Side-chain changes in a nanobody against a TcdB helical domain

A lone tyrosine is the only aromatic residue in the mostly helical site considered here, on the TcdB toxin N-terminal helical domain-containing protein of Escherichia coli. All structures are predicted, and every statement about binding rests on computed assessment of their interfaces, not on measurement.

Target sequence: MSPKDKKLIKILKDEIRTYISLPEKNSRKGIESLKNQASILEKLRADVSPVVQDNISEIISSLHSEYKSLKVEIDKKFM

Starting nanobody: EVQLVESGGGLVQAGGSLRLSCVASGIIIDDDNLAWYRQPPGNERDWVATIIRKYTSYADSVKGRFTVSRDNAKNTLYLQMNSLEPEDTATYYCWDASRKIWGQGTLVTVSS

This is the structural model for those sequences.
């Protein structure tokens, strides 16, 4: 894995972790951003090396898991 | 000293257009994950648009009307807003997710 690839993977992980930590994501409208980050990362996957593709797939999986978890919590809160 | 500064907000009639700018200083934003958020008066801050490299994504409420772009030579993020509606009234913030930095905001008021 090249140094450039290691740096990109770290940047992408830190960015997504930042989106997951934003309080704005905790509303019905706000969780939409997590789905849209996953969608944009799917497109980015086509432009990167295979090792970065694998890491992006893990990040996308994490976003979907976070979305599901938050949607359950938001639905409970606004019942 | 690192900061993002939004500009271009103002009062505009419904159906009008505005272009917002977010100029970065103290950092280079070339490949950063950048976003626009907006906070309507008395409401929470909502996601509007994201750009990562050349790829863009938009909230459903603005899709087809707003365009996010960046000019790396000017170290600037843009939001072109067309067909503005009163519901677009908000303070607009740029956000650099790569560096965890918010701008200070620019007010857009859309009158009917």
């Amino acid at each position: 894995m090249s140094p450039k690839d290691k740096k990109l993977i770290k940047i992408l992980k830190d960015e997504i972790r930042t989106y997951i930590s934003l309080p704005e994501k905790n509303s019905r409208k706000g969780i939409e951003s997590l789905k849209n980050q996953a969608s944009i990362l799917e497109k980015l996957r086509a432009d990167v090396s295979p090792v970065v593709q694998d890491n992006i797939s893990e990040i996308i999986s994490s976003l979907h898991s976070e979305y599901k978890s938050l949607k359950v919590e938001i639905d409970k809160k606004f019942m | 000293e690192v900061q993002l500064v939004e500009s271009g907000g103002g009062l505009v009639q419904a159906g009008g257009s505005l272009r917002l700018s977010c100029v970065a200083s103290g950092i280079i934003i070339d490949d950063d994950n950048l976003a626009w958020y907006r906070q309507p008066p008395g409401n929470e801050r909502d996601w509007v648009a994201t750009i990562i490299r050349k790829y863009t994504s938009y909230a459903d409420s603005v899709k087809g009307r707003f365009t996010v772009s960046r000019d790396n030579a000017k170290n600037t993020l843009y939001l072109q807003m067309n067909s503005l509606e009163p519901e677009d009234t908000a303070t607009y913030y740029c956000w650099d997710a790569s560096r965890k930095i918010w701008g200070q905001g620019t007010l857009v008021t859309v009158s009917s």

Numbering is sequential along each chain and follows no antibody scheme. In the starting model, the binder's CDR1 and CDR3 meet that tyrosine, target Y19, and nearby E15, while CDR2 lies along the target helix from Q37 to D47. Each step changes the incumbent, the best binder so far, and is compared with it.

The K54R+S98L change is predicted to hurt binding. Binder K54 in CDR2 forms a salt bridge with target D47, and S98 in CDR3 hydrogen-bonds to target E15. The variant cannot be placed reliably. Arginine keeps the charge whereas leucine lacks the hydroxyl, but their effects cannot be separated.

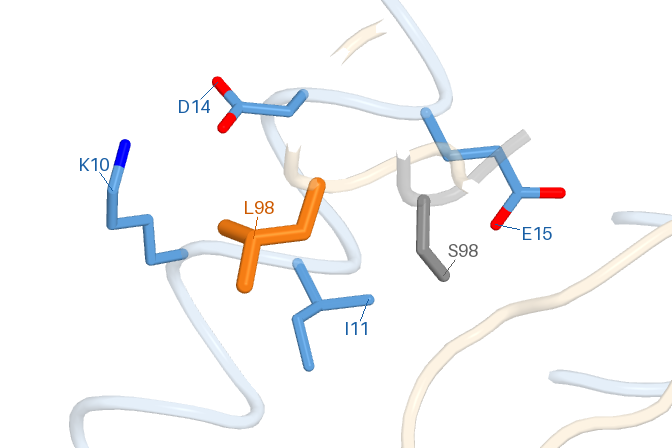
S98L beside target I11, D14 and E15, with the old side chain gray, the new one orange and target residues blue. The close-ups each come from a single predicted structure, whose polar contacts are dashed; only those that persist from model to model count as bonds in the text.

With Y55R+K100R, binding is expected to fall far below the incumbent's. Binder Y55 in CDR2 rests against target I40, K43 and L44 and hydrogen-bonds to D47, while K100 in CDR3 touches target T18. No dependable pose emerges. Arginine may be a poor substitute for a ring on this largely greasy patch, especially beside the positive target K43.

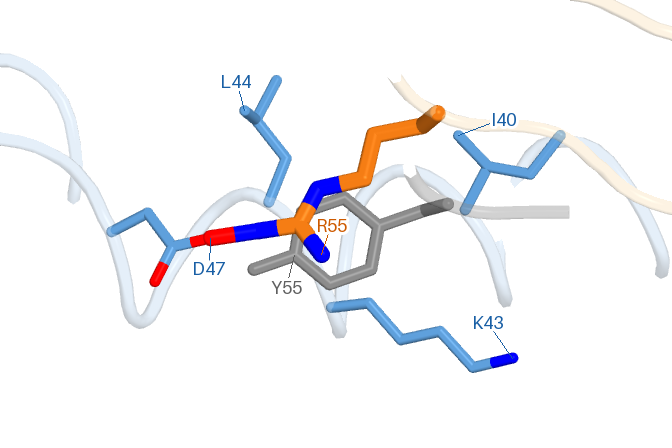
Y55R with target I40, K43, L44 and D47.

Assessed next is I51V+R53K, which underperforms the incumbent in predicted binding. In the binder's CDR2, I51 has no stable target contact and R53 leans on target L44. The variant's position is uncertain. These conservative changes could reduce loop support or packing, but the contacts do not settle the cause.

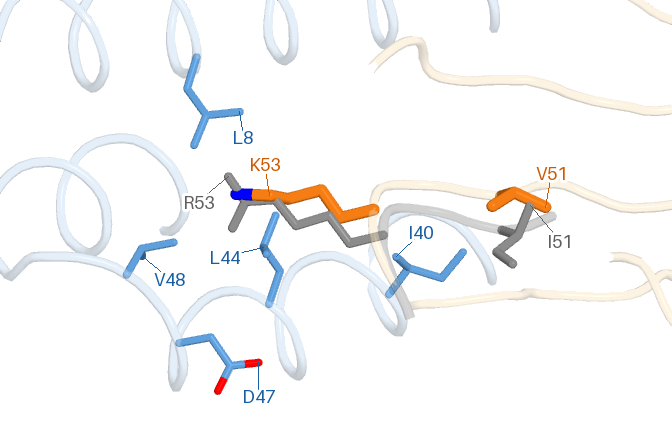
I51V+R53K near target I40, L44, D47 and V48.

The S57W variant is expected to bind far less avidly than the incumbent. Binder S57 in CDR2 only grazes target N36 and I40. The tryptophan variant finds no clear placement, plausibly because a large indole does not fit so near the helix.

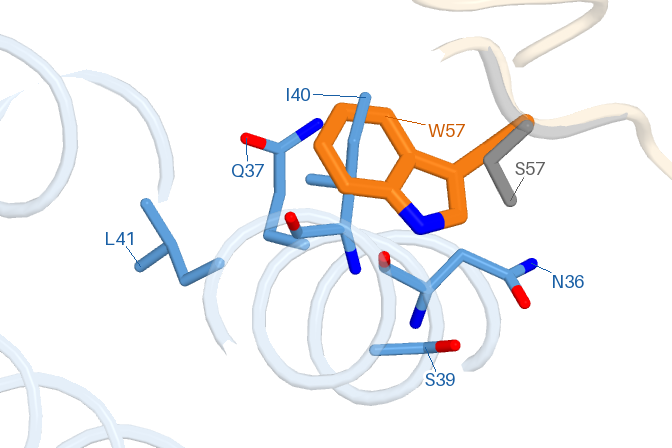
S57W, laid onto the earlier design's pose, with target N36, Q37 and I40.

Y55F, set against the incumbent, is predicted to be the weaker binder. Phenylalanine keeps the ring but lacks the hydroxyl that can bond to target D47. Its pose is unresolved, yet this isolated change suggests that the ring alone is insufficient.

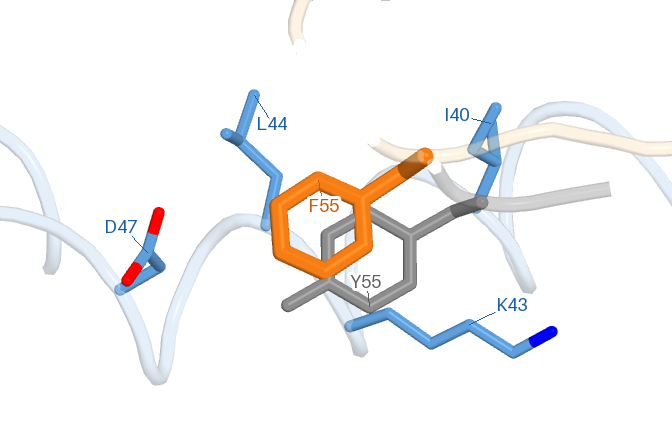
Y55F with target I40, K43, L44 and D47.

By the model's reckoning, K54D is a weaker binder than the incumbent. It replaces the positive partner of target D47 with another carboxylate. Repulsion is a reasonable inference, although there is no trustworthy structure to show it.

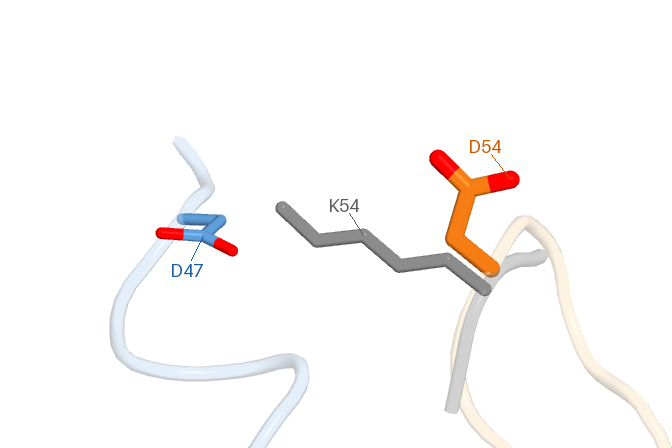
K54D with target D47.

The N33L change is predicted to impair binding. Binder N33 in CDR1 hydrogen-bonds to target E15, Y19 and Q37. Leucine has no polar side-chain group, and the variant is not placed with confidence. In this incumbent, either the lost bonds or leucine's shape could be responsible.

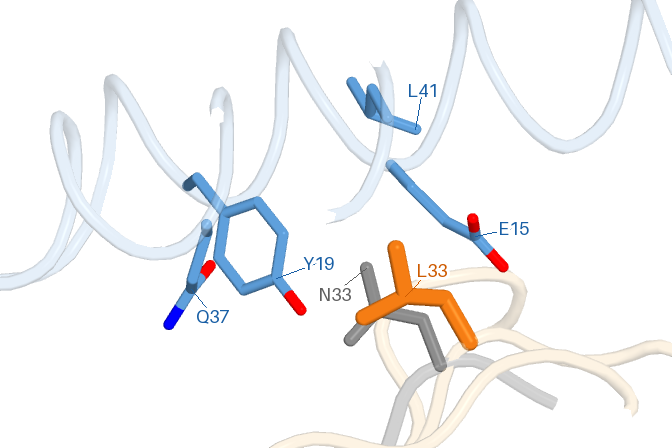
N33L with target E15, Y19 and Q37.

Once I52V+Y55N+S57D is introduced, binding is expected to decrease sharply. These CDR2 changes shorten the side chain against target I40, remove the ring beside target L44 and put a charge near target N36. No reliable complex results. Lost nonpolar surface is a plausible cause, though no single change can be blamed.

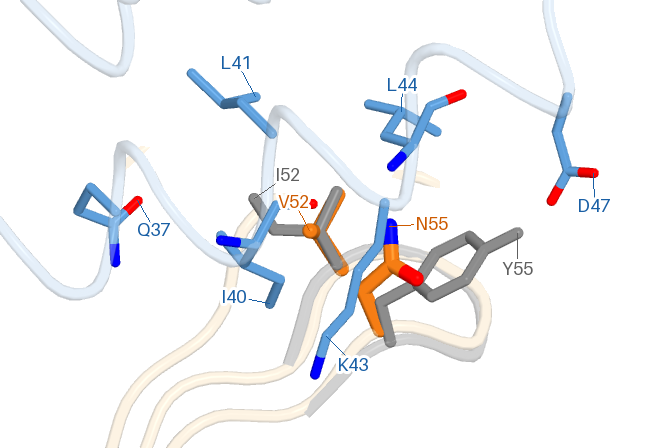
I52V+Y55N, laid onto the earlier design's pose, with target I40, K43, L44 and D47.

W95M outperforms the incumbent in predicted binding and is carried forward. At this CDR3 position, methionine packs against target T18 and Y19 as tryptophan does. Binder A35 and T50 now reach target Y19, and the backbone of binder A97 bonds to target T18. Binder D46 loses its salt bridge to target K29, and binder A97 leaves target E15. The slimmer, flexible side chain may let its neighbors settle around the target tyrosine.

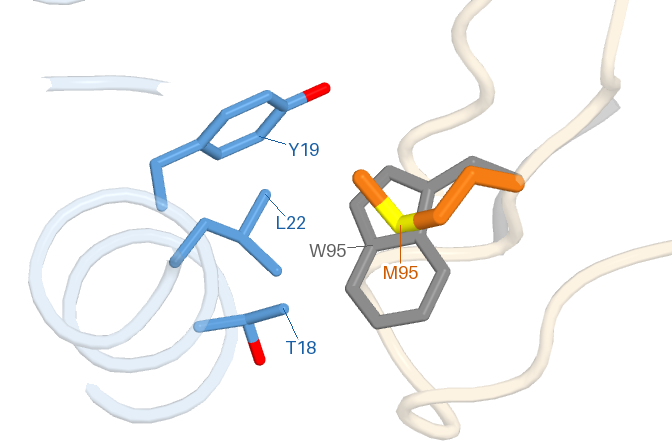
W95M with target T18, Y19 and L22.

The D31E variant is expected to bind about as well as the incumbent. Neither acid makes steady target contact from this CDR1 position, so the extra length apparently has nothing to engage. The change is not kept.

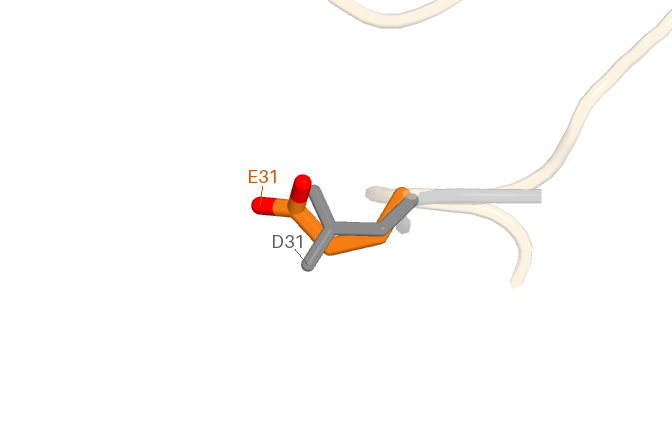
D31E, with no target residue near enough to be drawn.

For D31E+N33V+K54Q, computed binding is much weaker than the incumbent's. Valine removes the amide with which binder N33 bonds to target Y19 and Q37. Glutamine removes the charge of binder K54, which by now only brushes target D47. The pose is uncertain, and since D31E alone is neutral, suspicion falls on the other changes or their combination.

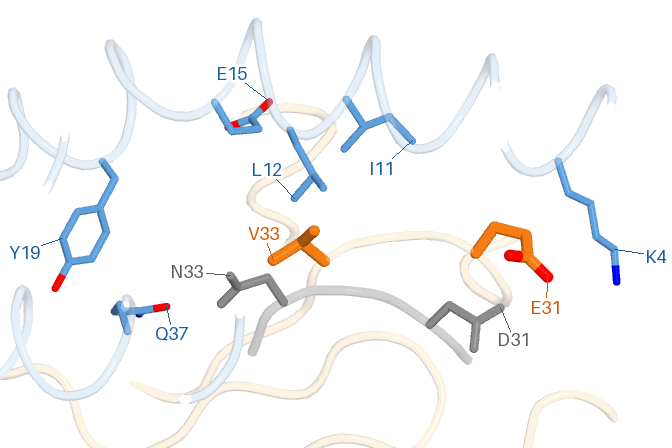
D31E+N33V near target I11, E15, Y19 and Q37.

In the model, D32N+A97P is a stronger binder and becomes the incumbent. Binder P97 in CDR3 keeps the backbone bond to target T18 and packs against E15 and Y19. In CDR1, binder residue 32 sheds its charge and shifts from skimming target E15 to skimming I11. Binder D31 gains a salt bridge to target K7, binder D46 regains target K29, and binder N33 trades its bonds to target Y19 and Q37 for E15. Loop stiffening and reduced repulsion could both contribute.

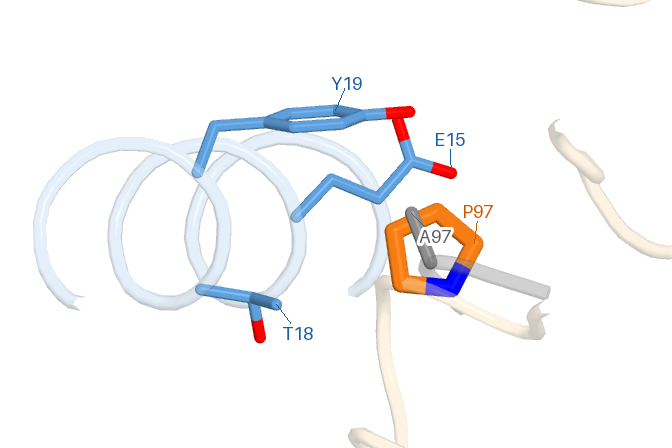
A97P with target E15, T18 and Y19.

The D31Y+I52V+P97N change is predicted to hurt binding severely. It removes the acid paired with target K7, trims the contact with target I40 and replaces the proline against target Y19. With no credible pose, any of these losses might account for the result.

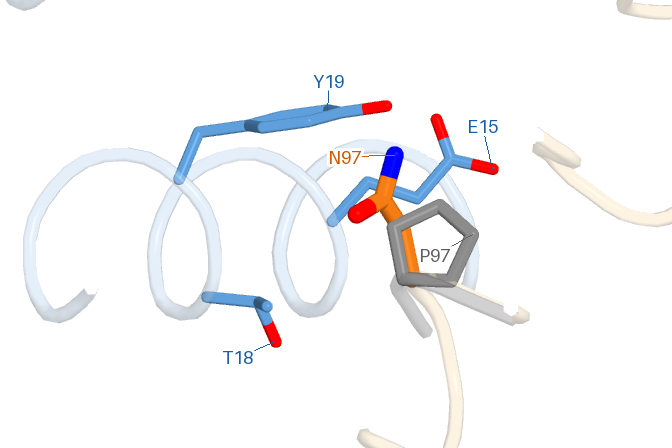
P97N, laid onto the earlier design's pose, with target E15, T18 and Y19.

With N33E+T56G, binding is expected to decrease. Binder E33 hydrogen-bonds to target Y19 and Q37, but brings negative charge close to target E15. The bridge from binder D31 to target K7 and the bond from binder T50 to target Q37 disappear. Repulsion may outweigh the new bonds, though glycine could also loosen CDR2, where residue 56 remains at the fringe of the interface.

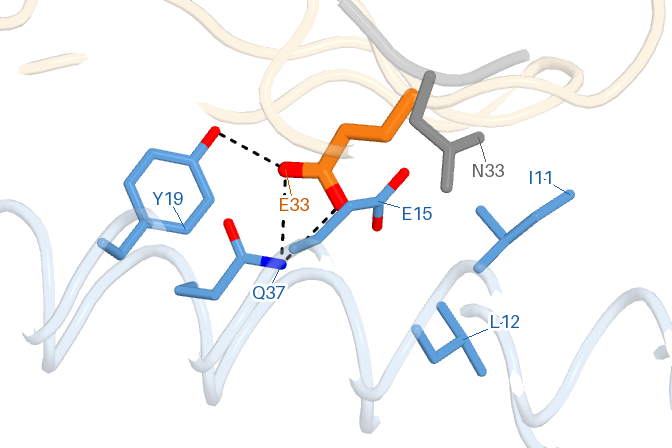
N33E with target E15, Y19 and Q37.

Assessed together, I52T+Y55L+A59S fall far short of the incumbent in predicted binding. Threonine puts a polar group against target I40, and leucine cannot reproduce the tyrosine's bond to target D47. Binder A59 scarcely reaches target E32. The complex is unresolved, but disruption of CDR2 packing seems the likeliest cause.

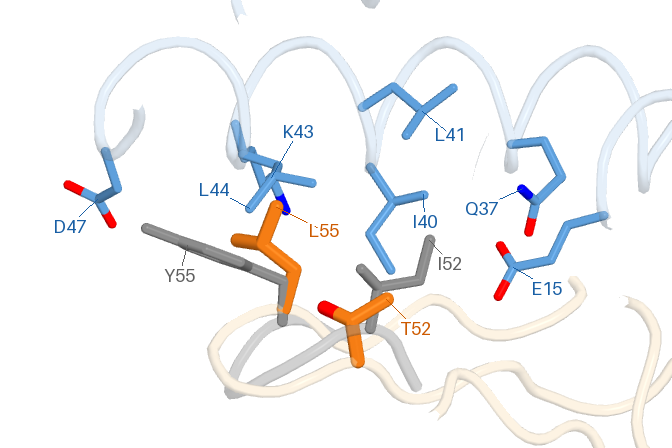
I52T+Y55L, laid onto the earlier design's pose, with target I40, K43, L44 and D47.

The D31E+N33V variant is predicted to bind more avidly than the incumbent, and replaces it. Binder E31 keeps the bridge to target K7, and V33 packs against target E15 without a hydrogen bond. Binder S98 gains a bond to the backbone of target I11, and binder D60 contacts target E32. The same pair fares badly earlier alongside K54Q. Retaining K54 may explain the difference, as may D32N+A97P, after which binder N33 no longer bonds to target Y19 and Q37.

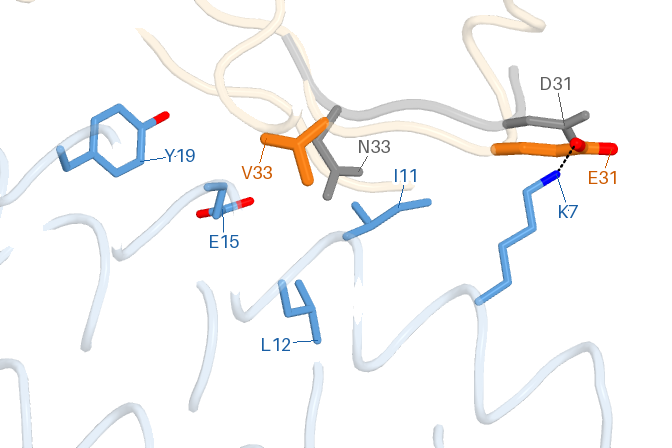
D31E+N33V with target K7, I11, E15 and Y19.

Y58S and the incumbent are computed to bind about equally. Either side chain at this CDR2 position makes only glancing contact with target N36, so the ring appears dispensable. The incumbent stays.

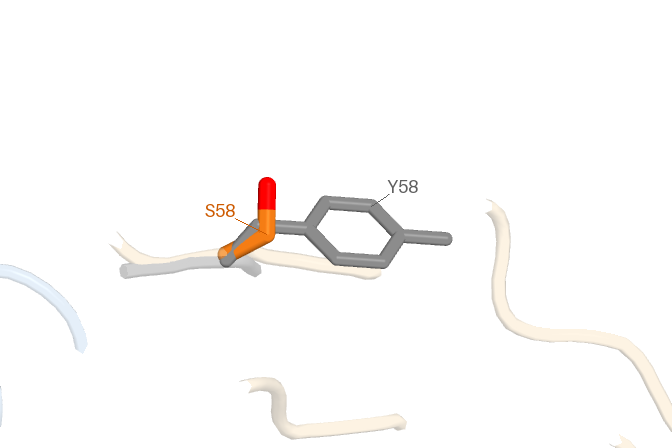
Y58S, with no target residue near enough to be drawn.

By the model's reckoning, A35S+S57Y is a far weaker binder than the incumbent. Binder A35 in CDR1 lightly touches target Y19, while S57 now hydrogen-bonds to target N36 and packs against I40. The variant has no convincing pose. As with tryptophan, crowding at binder position 57 is plausible, although A35S may contribute.

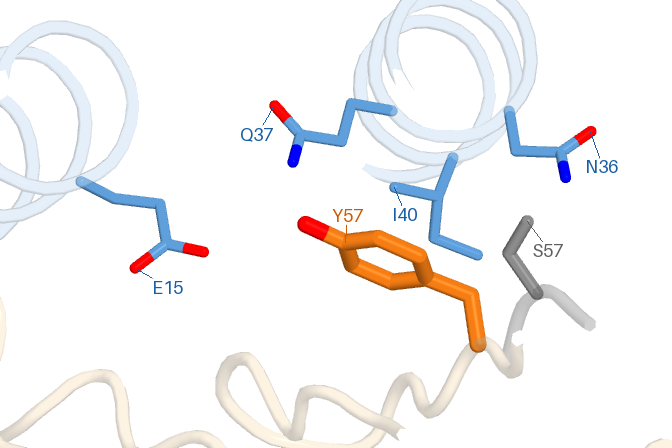
S57Y with target N36, Q37 and I40.

The T56W+Y58S+K100G change is predicted to help binding and is kept. Binder residues 56 and 58 still only graze target I40 and N36. Glycine gives up the lysine's bond to target S21 and most of its contact with T18. Binder W47 gains packing against target E32, while binder Y37 leaves target L22 and binder T50 leaves target Q37. These contacts do not explain the gain.

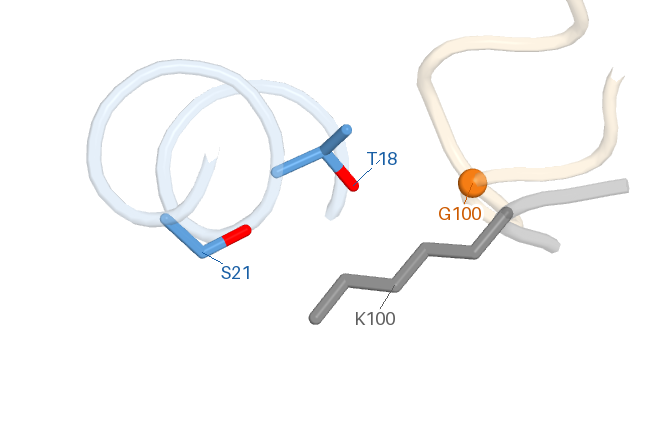
K100G with target T18 and S21.

This incumbent is the best design overall, with a confidently modelled interface and far better predicted binding than the start. It carries D31E+D32N+N33V+T56W+Y58S+W95M+A97P+K100G.

Final nanobody: EVQLVESGGGLVQAGGSLRLSCVASGIIIDENVLAWYRQPPGNERDWVATIIRKYWSSADSVKGRFTVSRDNAKNTLYLQMNSLEPEDTATYYCMDPSRGIWGQGTLVTVSS

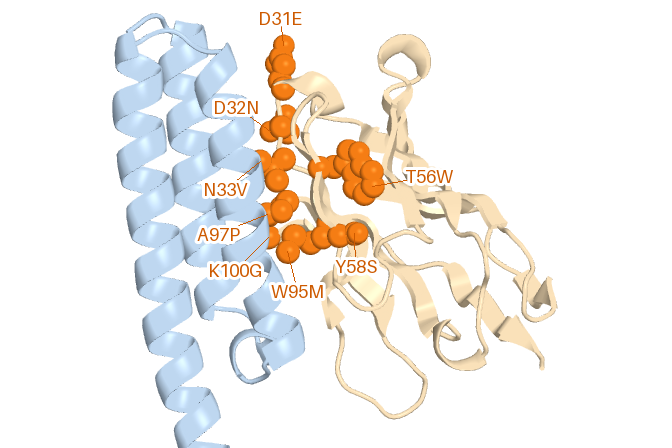
The final complex, with the target pale blue, the binder pale orange and side chains that differ from the start as orange spheres.

The predictions favor a binder that covers both the target's I40, K43 and L44 patch and its surface around E15, T18 and Y19. On the first, they favor tyrosine at binder 55, offering a ring for packing and a hydroxyl for target D47, supported by I52 and R53 against target L44. A small serine at binder 57 suits target N36, and lysine is the safest choice at 54, although its salt bridge does not persist. On the second surface, they favor methionine over tryptophan at binder 95 and, in the combinations tried, proline at 97, neutral asparagine at 32 and compact valine at 33.

Around these patches, the favored design pairs an acid at binder 31 with target K7 and framework R45 with target E24. Binder W47 covers target E32, S33 and N36, and binder W102 covers target L22, though these framework residues are never varied. The predictions argue against replacing binder Y55, putting bulky rings at 57, or placing acids opposite target D47 or E15.